Substitutions in a minibinder against a Thermoplasmata 3'-5' exonuclease

The target is a 3'-5' exonuclease from Thermoplasmata, or possibly one domain of it: MDEVYVVEVSTTGPKGAPADAVAQIAVCRMLPDGSDFDTVYDATVAMDPKDLGKESLDHLSGCFGINPEDLYLGEDLDRVVRDVQEIIFGKECTSYNVGNVFGKHLNYEPWDCTRNLTVLPSISMRLDPELKGPPEREHELIRTAYDGLCPGDPACVGDGKGALDLARMAVSVLMRLRAEGWYRSRLRTS

The starting design is a 64-residue minibinder: MKEISTKEQIETNAQHIKDAIKEFDAIGWGNVTKEQMGDLIFFIKLLIKLIIKYLKENGIIPPD

A model of the two together, with the target as the first chain:
């Protein structure tokens, strides 16, 4: 089995591009044997909080714990897009909810990341229906799944809910599903 | 870095769609959640995108 890249984002709202923007993106790589992961990318996208409405600012802080003042310190969007595309080119990729991440938030120039990669079924596809809720609650559902499936795991996150935290929790859930044999692989097995 | 061919991507996505349909048949379509349907819809949209790309690469339709 090849390595799997898990992508998660934080956003200004739940609507997807162009109505909402990606504020953070993170990529974790599950090792080929599923025994561990590493973080291969983590970036905040530069934006001016004064260009965002109250609803967007509240969404960033409430859902993702992002201090709006930190958005000034982000990386240039074109740089972030190129870096992510270079990492996932030719790779098998997934997320907790691929329709939300790849089909909504990243399915738009400059982000159209579907070129030259394989998107695998959602990690949540294998979870109980309660953990497959609406995309606007995804950040809560990822935490709930992680807490339930990965109890006592000190390696991933404390109480963080930014894109890196979400990616680390999502990849940990994936690893747990694989270890238990509950993941009927829709991942490529050749 | 190894490039995944468009044909391979088409075959993989077509299989994901077939697998989803089989699963929905097994649980009953009335029991499929909106979120499960969302995955199927995503893979269908992705397959259409890949087919268009394949046709362009093979000169069947003009590139943009």
């Amino acid at each position: 089995m090849d390595e799997v890249y898990v992508v998660e984002v934080s956003t200004t709202g739940p609507k997807g591009a162009p109505a909402d923007a990606v504020a953070q993106i993170a990529v974790c790589r599950m090792l080929p044997d599923g025994s561990d992961f590493d973080t291969v990318y983590d970036a905040t996208v530069a934006m001016d909080p004064k260009d965002l409405g109250k609803e967007s600012l509240d969404h960033l802080s409430g859902c993702f714990g992002i201090n709006p003042e930190d958005l000034y310190l982000g990386e240039d969007l074109d740089r972030v897009v190129r870096d992510v595309q270079e990492i996932i080119f030719g790779k098998e990729c997934t997320s907790y909810n691929v329709g939300n991440v790849f089909g909504k938030h990243l399915n738009y120039e400059p982000w159209d990341c579907t070129r030259n990669l394989t998107v695998l079924p959602s990690i949540s596809m294998r979870l109980d229906p309660e953990l497959k809720g609406p995309p606007e609650r995804e950040h809560e559902l990822i935490r709930t799944a992680y807490d339930g499936l990965c109890p006592g795991d000190p390696a991933c996150v404390g109480d963080g809910k930014g894109a890196l935290d979400l990616a680390r929790m999502a990849v940990s859930v994936l690893m747990r599903l694989r270890a238990e044999g509950w993941y009927r692989s829709r991942l490529r097995t050749s | 870095m190894k490039e995944i061919s468009t044909k391979e991507q088409i075959e993989t996505n077509a299989q994901h769609i077939k697998d989803a349909i089989k699963e929905f048949d097994a649980i009953g379509w009335g029991n499929v959640t909106k979120e499960q349907m969302g995955d199927l819809i995503f893979f269908i949209k992705l397959l259409i995108k890949l087919i268009i790309k394949y046709l362009k690469e093979n000169g069947i339709i003009p590139p943009d």

All structures and effects on binding here are computed rather than measured, and may be mistaken.

The first variant combines I4D and E35N. The binder's I4, in the N-terminal loop, rests against the target's G90 and L117, while E35, on helix 2, lies against K132 and G133. The pair is predicted to impair binding, and the starting sequence remains the working design. No reliable pose emerges, though a carboxylate would plausibly be a poor neighbour for L117.

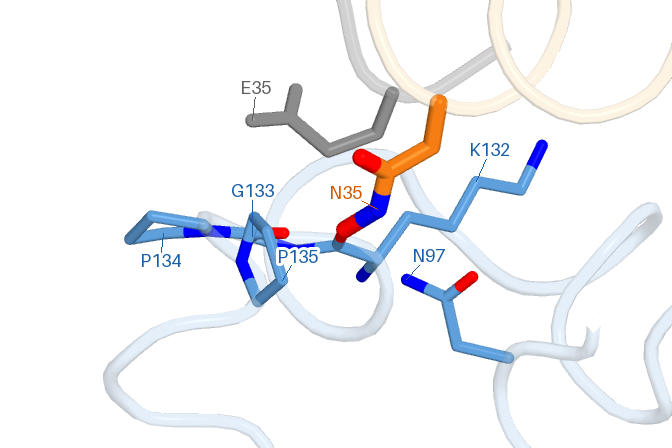
E35N near the target's K132 and G133, with the old side chain gray, the new one orange and target residues blue. In every panel, a dashed line is a polar contact in that particular model; a bond that most other predictions lack is treated as absent in the text.

E23Q and K49Y come next. On helix 1, E23 forms salt bridges with the target's R126 and R186; on helix 2, K49 pairs with D112 and hydrogen bonds to N107. Binding is predicted to suffer, and neither is kept. The binder cannot be placed with confidence. Both substitutions remove a charge that had a partner, so either could be responsible.

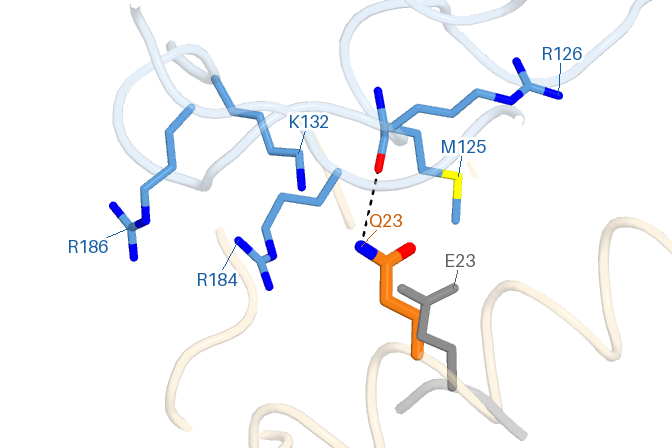
E23Q near the target's R126 and R186.

Another variant pairs I27E with D39E. I27, on helix 1, makes no lasting contact, whereas D39, on helix 2, hydrogen bonds to the backbone and side chain of the target's S122 and touches M125. This is predicted to improve binding, and both enter the working design. E27 stays clear of the target, and E39 keeps the hydrogen bonds while also packing against S122. The extra methylene may seat the carboxylate better, although a contribution from E27 cannot be excluded.

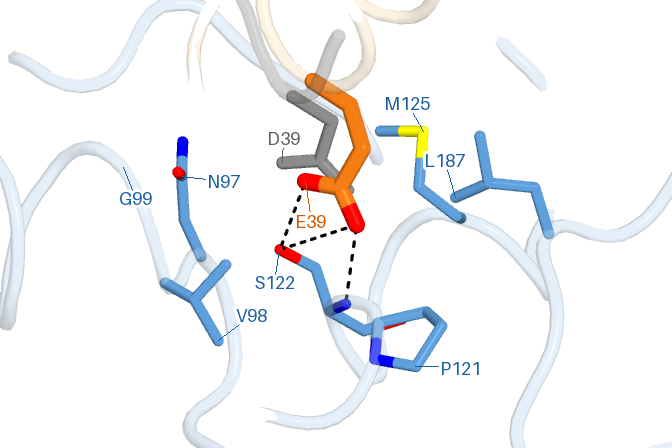
D39E beside the target's S122 and M125.

H16N is then tried with the reversal E39D. H16, on helix 1, touches the target's P121 and hydrogen bonds to the V119 backbone, and E39 holds S122 and M125. The combination is predicted to impair binding and is dropped. N16 keeps the backbone bond and adds one to R186, but leaves P121; D39 keeps its hydrogen bonds but loses its packing. Lost surface contact probably outweighs the gains, which include new contacts from the binder's K2 and T12.

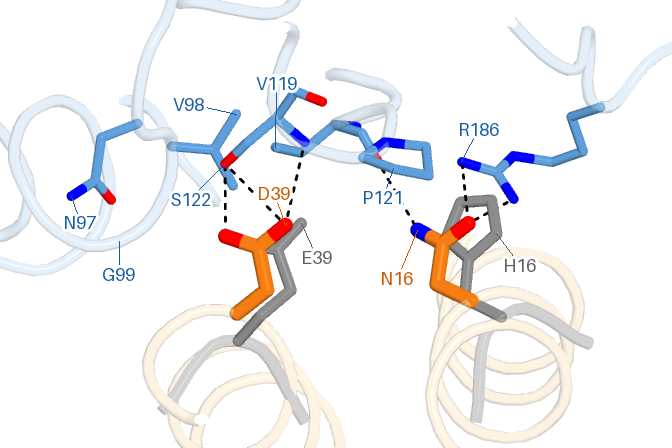
E39D and H16N with the target's V119, P121, S122 and R186.

E39Q, on its own, turns the carboxylate that binds the target's S122 into an amide. It is predicted to impair binding severely, so E39 stays. There is no trustworthy pose to inspect. Since glutamine is nearly the same size, the likely loss is the charged group, a strong acceptor for both a backbone NH and a serine hydroxyl.

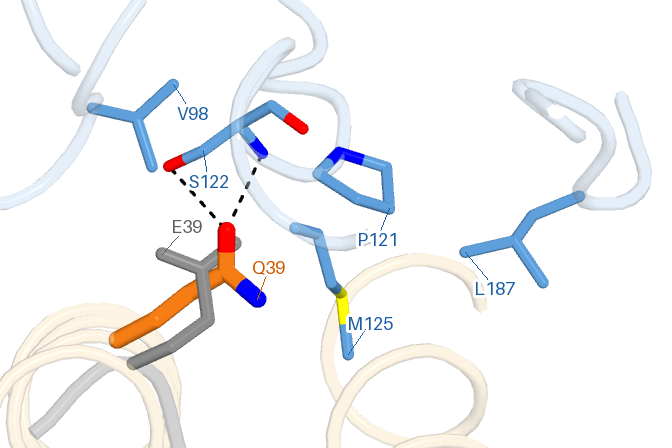
E39Q near the target's S122 and M125.

K53R changes a helix 2 lysine that only grazes the target's R115. The prediction is a large improvement in binding, and R53 joins the working design. The arginine forms a salt bridge with D112, hydrogen bonds to the backbone and side chain of T114, and lies against R115. Its broad guanidinium can serve several partners at once, which seems to more than offset the like charge nearby.

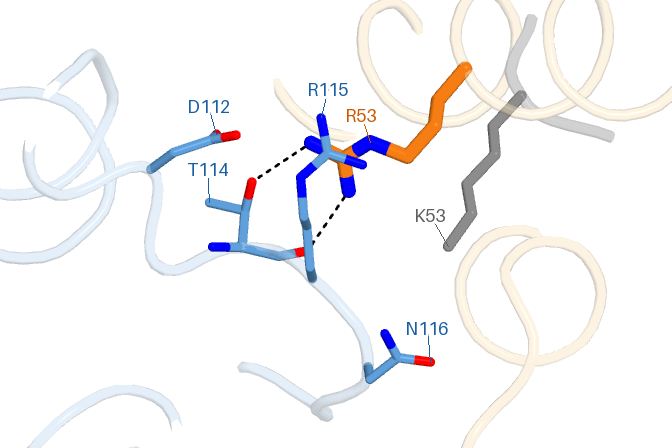
K53R among the target's D112, T114 and R115.

Q9V, E11L, D19E and E39M arrive together. The binder's Q9, on helix 1, hydrogen bonds to the target backbone at T114, N116 and L117 and packs against L117. E11 and D19 have no regular partners, and E39 binds S122. The set is predicted to impair binding greatly and is discarded. The pose shifts, with V9 touching only N116 and M39 lying against V98, P121, S122 and M125. Neither side chain reproduces the old hydrogen bonds, which probably helped fix the binder's position.

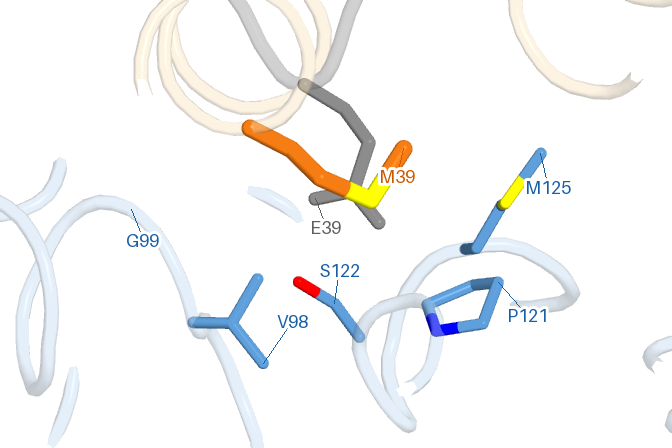
E39M with the target's V98, P121, S122 and M125.

The next variant carries K2V, I4A, Q9F and D19F. The binder's K2 brushes the target's G90, I4 covers G90, N116 and L117, Q9 binds the backbone there, and D19 is free. Predicted binding falls sharply, leaving the working design unchanged. V2 and A4 make no lasting contact, and F19 only skims R126. F9 packs against N116, L117 and T118 without the hydrogen bonds, and the binder's R53 loses its salt bridge. The added aromatic surface apparently cannot make up for these losses.

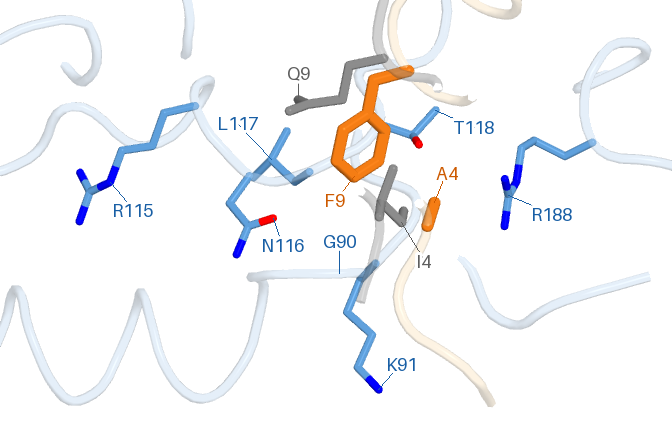
Q9F and I4A near the target's G90, N116, L117 and T118.

E35Y is combined with R53N. By now E35 hardly reaches the target's M125, while R53 engages D112, T114 and R115. These substitutions are predicted to impair binding and are set aside. Y35 gains packing against K132, G133 and P134, but N53 retains only a glancing contact with R115. The short, neutral asparagine probably gives up more than the tyrosine brings.

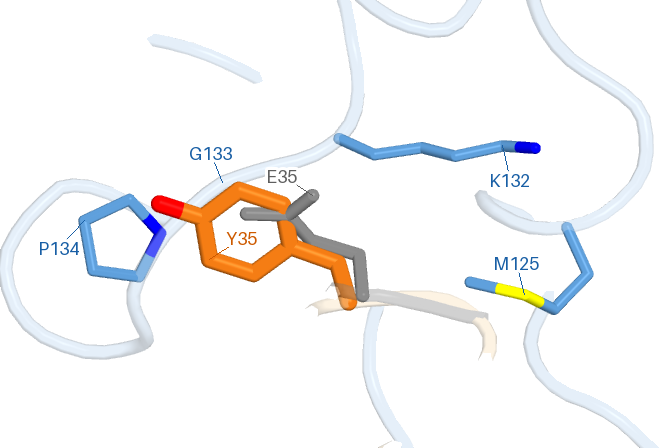
E35Y beside the target's K132, G133 and P134.

N13T, H16F, A26K and L46F follow. N13 and A26, on helix 1, do not engage the target; H16 meets its V119 backbone and P121; and L46, on helix 2, rests on T114 and V119. Together they are predicted to improve binding, and all four are carried forward. F16 trades the hydrogen bond for packing across T118, L120 and P121, F46 keeps the leucine's partners, and T13 and K26 remain free. Better coverage of nonpolar surface is a reasonable explanation, though no single substitution can take the credit.

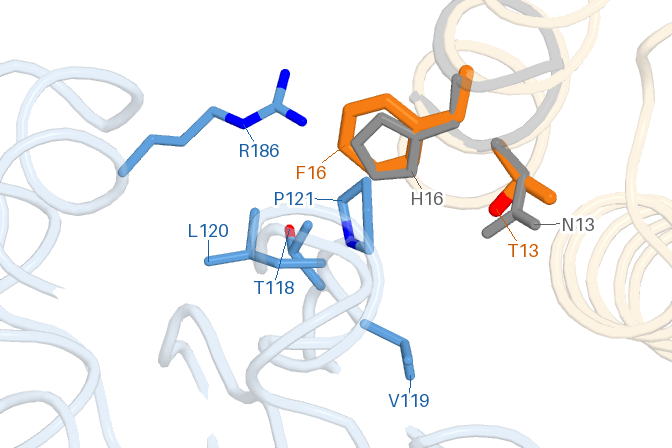
H16F and N13T near the target's T118, L120 and P121.

F16L and F46Y alter both new rings, which sit on the target's T118, L120 and P121 and on its T114 and V119, respectively. Binding is predicted to stay about the same, and the phenylalanines are retained. L16 touches only P121, while Y46 keeps its packing and adds a hydrogen bond to the T114 backbone. The changes may cancel, or each may matter little.

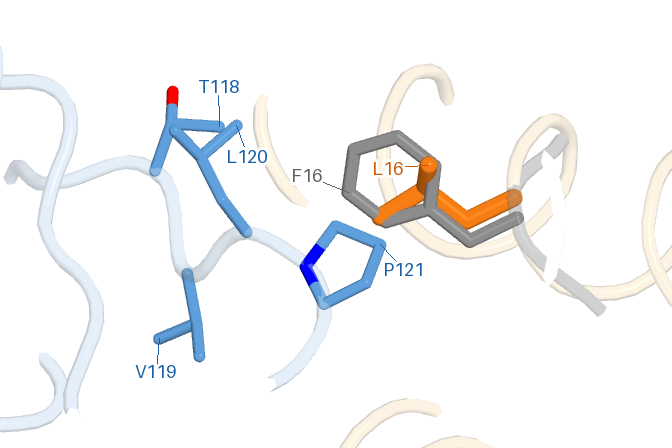
F16L beside the target's T118, L120 and P121.

F16V alone replaces the ring spanning the target's T118, L120 and P121. It is predicted to impair binding and is not adopted. Valine, like leucine, touches only P121, so the contacts do not distinguish them. Its shorter, beta-branched side chain may cover the proline less well and is generally less suited to a helix.

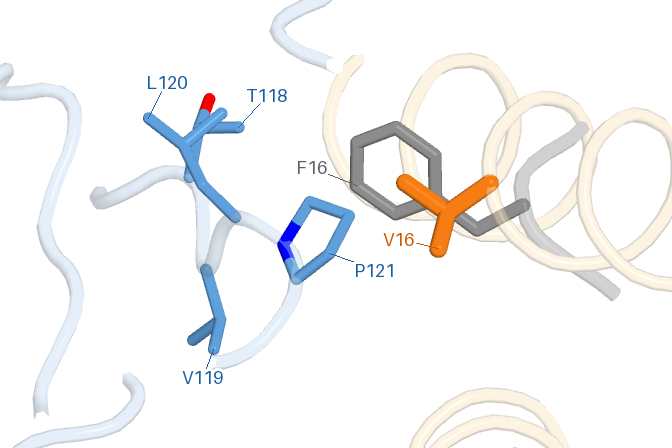
F16V beside the target's T118, L120 and P121.

A20F and E27K change two helix 1 residues that have no persistent contact with the target. This variant is predicted to improve binding and becomes the working design. F20 reaches the target's P121 and M125, K27 remains free, and the binder's K49 now packs against N107 and T114. The ring probably extends the nonpolar patch begun by F16, though the charge reversal could also contribute.

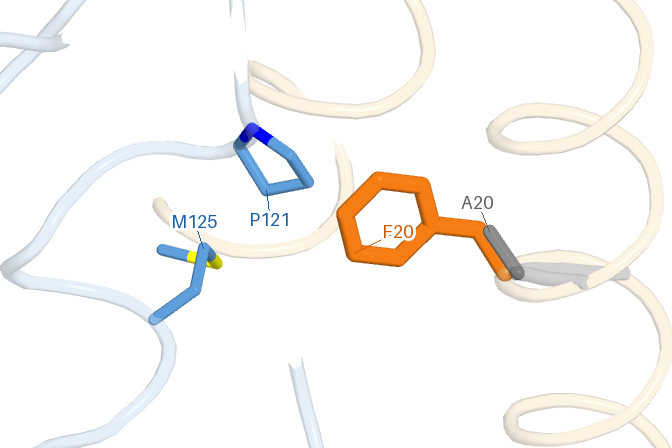
A20F with the target's P121 and M125.

F16L returns by itself, in a background where F16 touches the target's L120 and P121. No appreciable change in binding is predicted, and F16 stays. Leucine again contacts only P121, suggesting that this position needs a reasonably large hydrophobic side chain but not necessarily a ring.

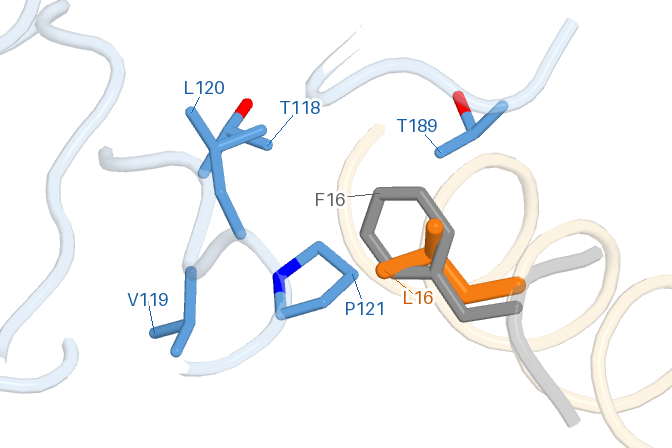
F16L next to the target's L120 and P121.

I4V and R53V shorten the loop residue on the target's G90, N116 and L117 and the arginine that binds D112 and T114. The pair is predicted to impair binding, so both are left behind. V4 preserves the packing and gains a backbone hydrogen bond to N116, whereas V53 loses touch with the target. The missing arginine is the likelier cause, as it was with R53N.

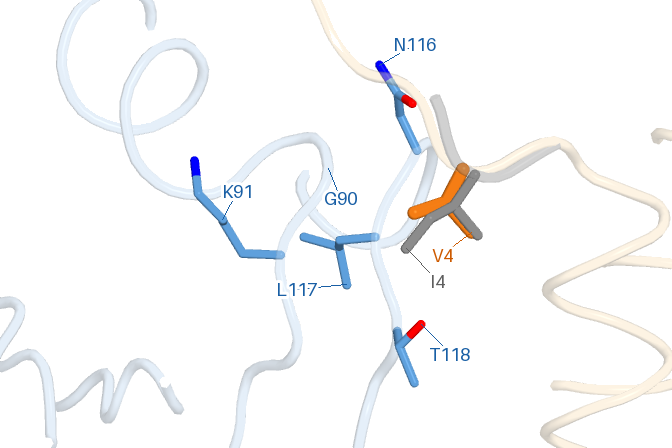
I4V near the target's G90, N116 and L117.

E39D is next paired with F42M. E39 holds the target's S122 and M125, and F42, on helix 2, lies across V98, G99, F102, G103 and V119. A large impairment of binding is predicted, and the working design stands. D39 keeps its hydrogen bonds but loses M125, while M42 touches the same residues as the ring did. The contacts hardly explain so large an effect, but a flexible methionine may fit the flat surface over the glycines less well.

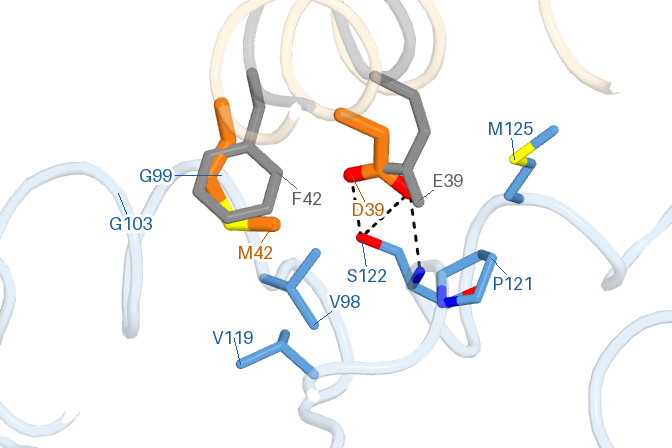
F42M and E39D with the target's V98, G99, G103, V119, S122 and M125.

M1V comes with K49N. The binder's M1 rests on the target's F89, and K49 pairs with D112, hydrogen bonds to N107 and packs against N107 and T114. This variant is predicted to impair binding and is not kept. V1 scarcely reaches F89 and N49 has no stable partner, so both sites probably need length, and position 49 its charge as well.

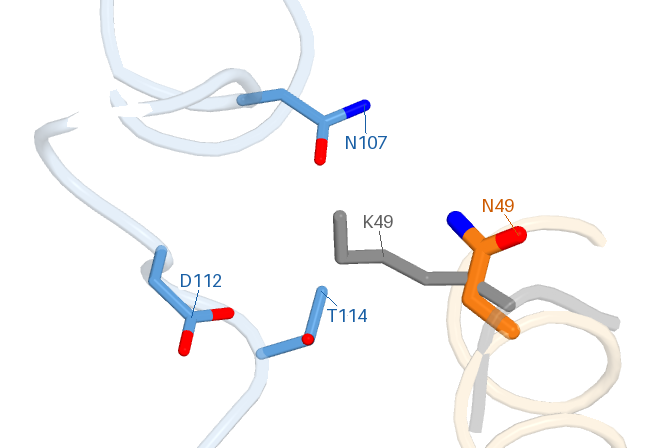
K49N near the target's N107, D112 and T114.

E3M, F20L, F42H and F43L are made together. The binder's E3 touches the target's F89, F20 covers P121 and M125, F42 spans the surface from V98 to G103, and its neighbour F43 meets V98, V119 and P121. They are predicted to impair binding heavily, and none is retained. No dependable pose is found. Shrinking the aromatic cluster and putting a polar histidine at its centre is a plausible cause, but the effects cannot be separated.

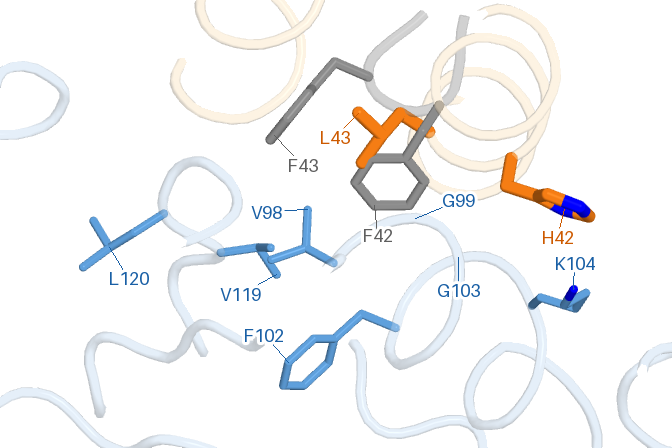
F42H and F43L near the target's V98, F102, G103 and V119.

The best design overall carries N13T, H16F, A20F, A26K, I27K, D39E, L46F and K53R. It is predicted to bind far better than the start, and its interface is modelled with confidence: MKEISTKEQIETTAQFIKDFIKEFDKKGWGNVTKEQMGELIFFIKFLIKLIIRYLKENGIIPPD

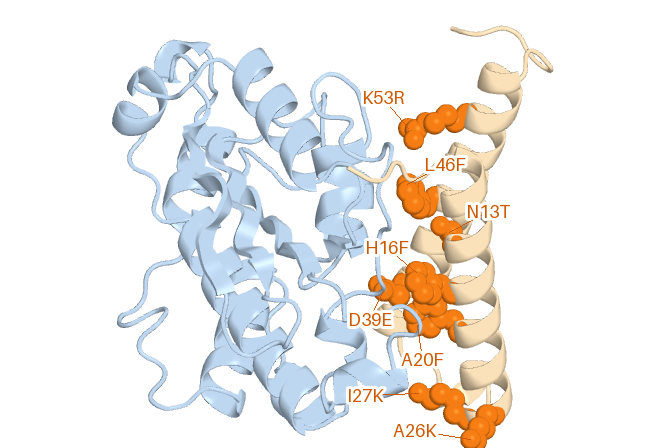
The final complex, with the target pale blue, the binder pale orange and side chains that differ from the start as orange spheres.

For this target, the predictions favor a hydrophobic centre bordered by specific polar contacts. On the binder, F42, F43 and F46 cover the target's surface around V98, F102 and V119, with tyrosine apparently tolerated at 46. Phenylalanine or leucine at 16, and phenylalanine at 20, extend that cover over P121 and M125. The preferred polar residues are glutamate at 39 for the target's S122, arginine at 53 and lysine at 49 for its D112, and glutamine at 9 for the backbone around T114 and L117. In the binder's loop, methionine at 1 and isoleucine or perhaps valine at 4 suit the target's F89 and L117.

The predictions most clearly argue against glutamine at 39, valine at 16 and a return to lysine at 53, each tested alone. Combined substitutions also caution against shortening the side chains at 39, 49 or 53, replacing F42, or exchanging the hydrogen bonds of Q9 for hydrophobic packing.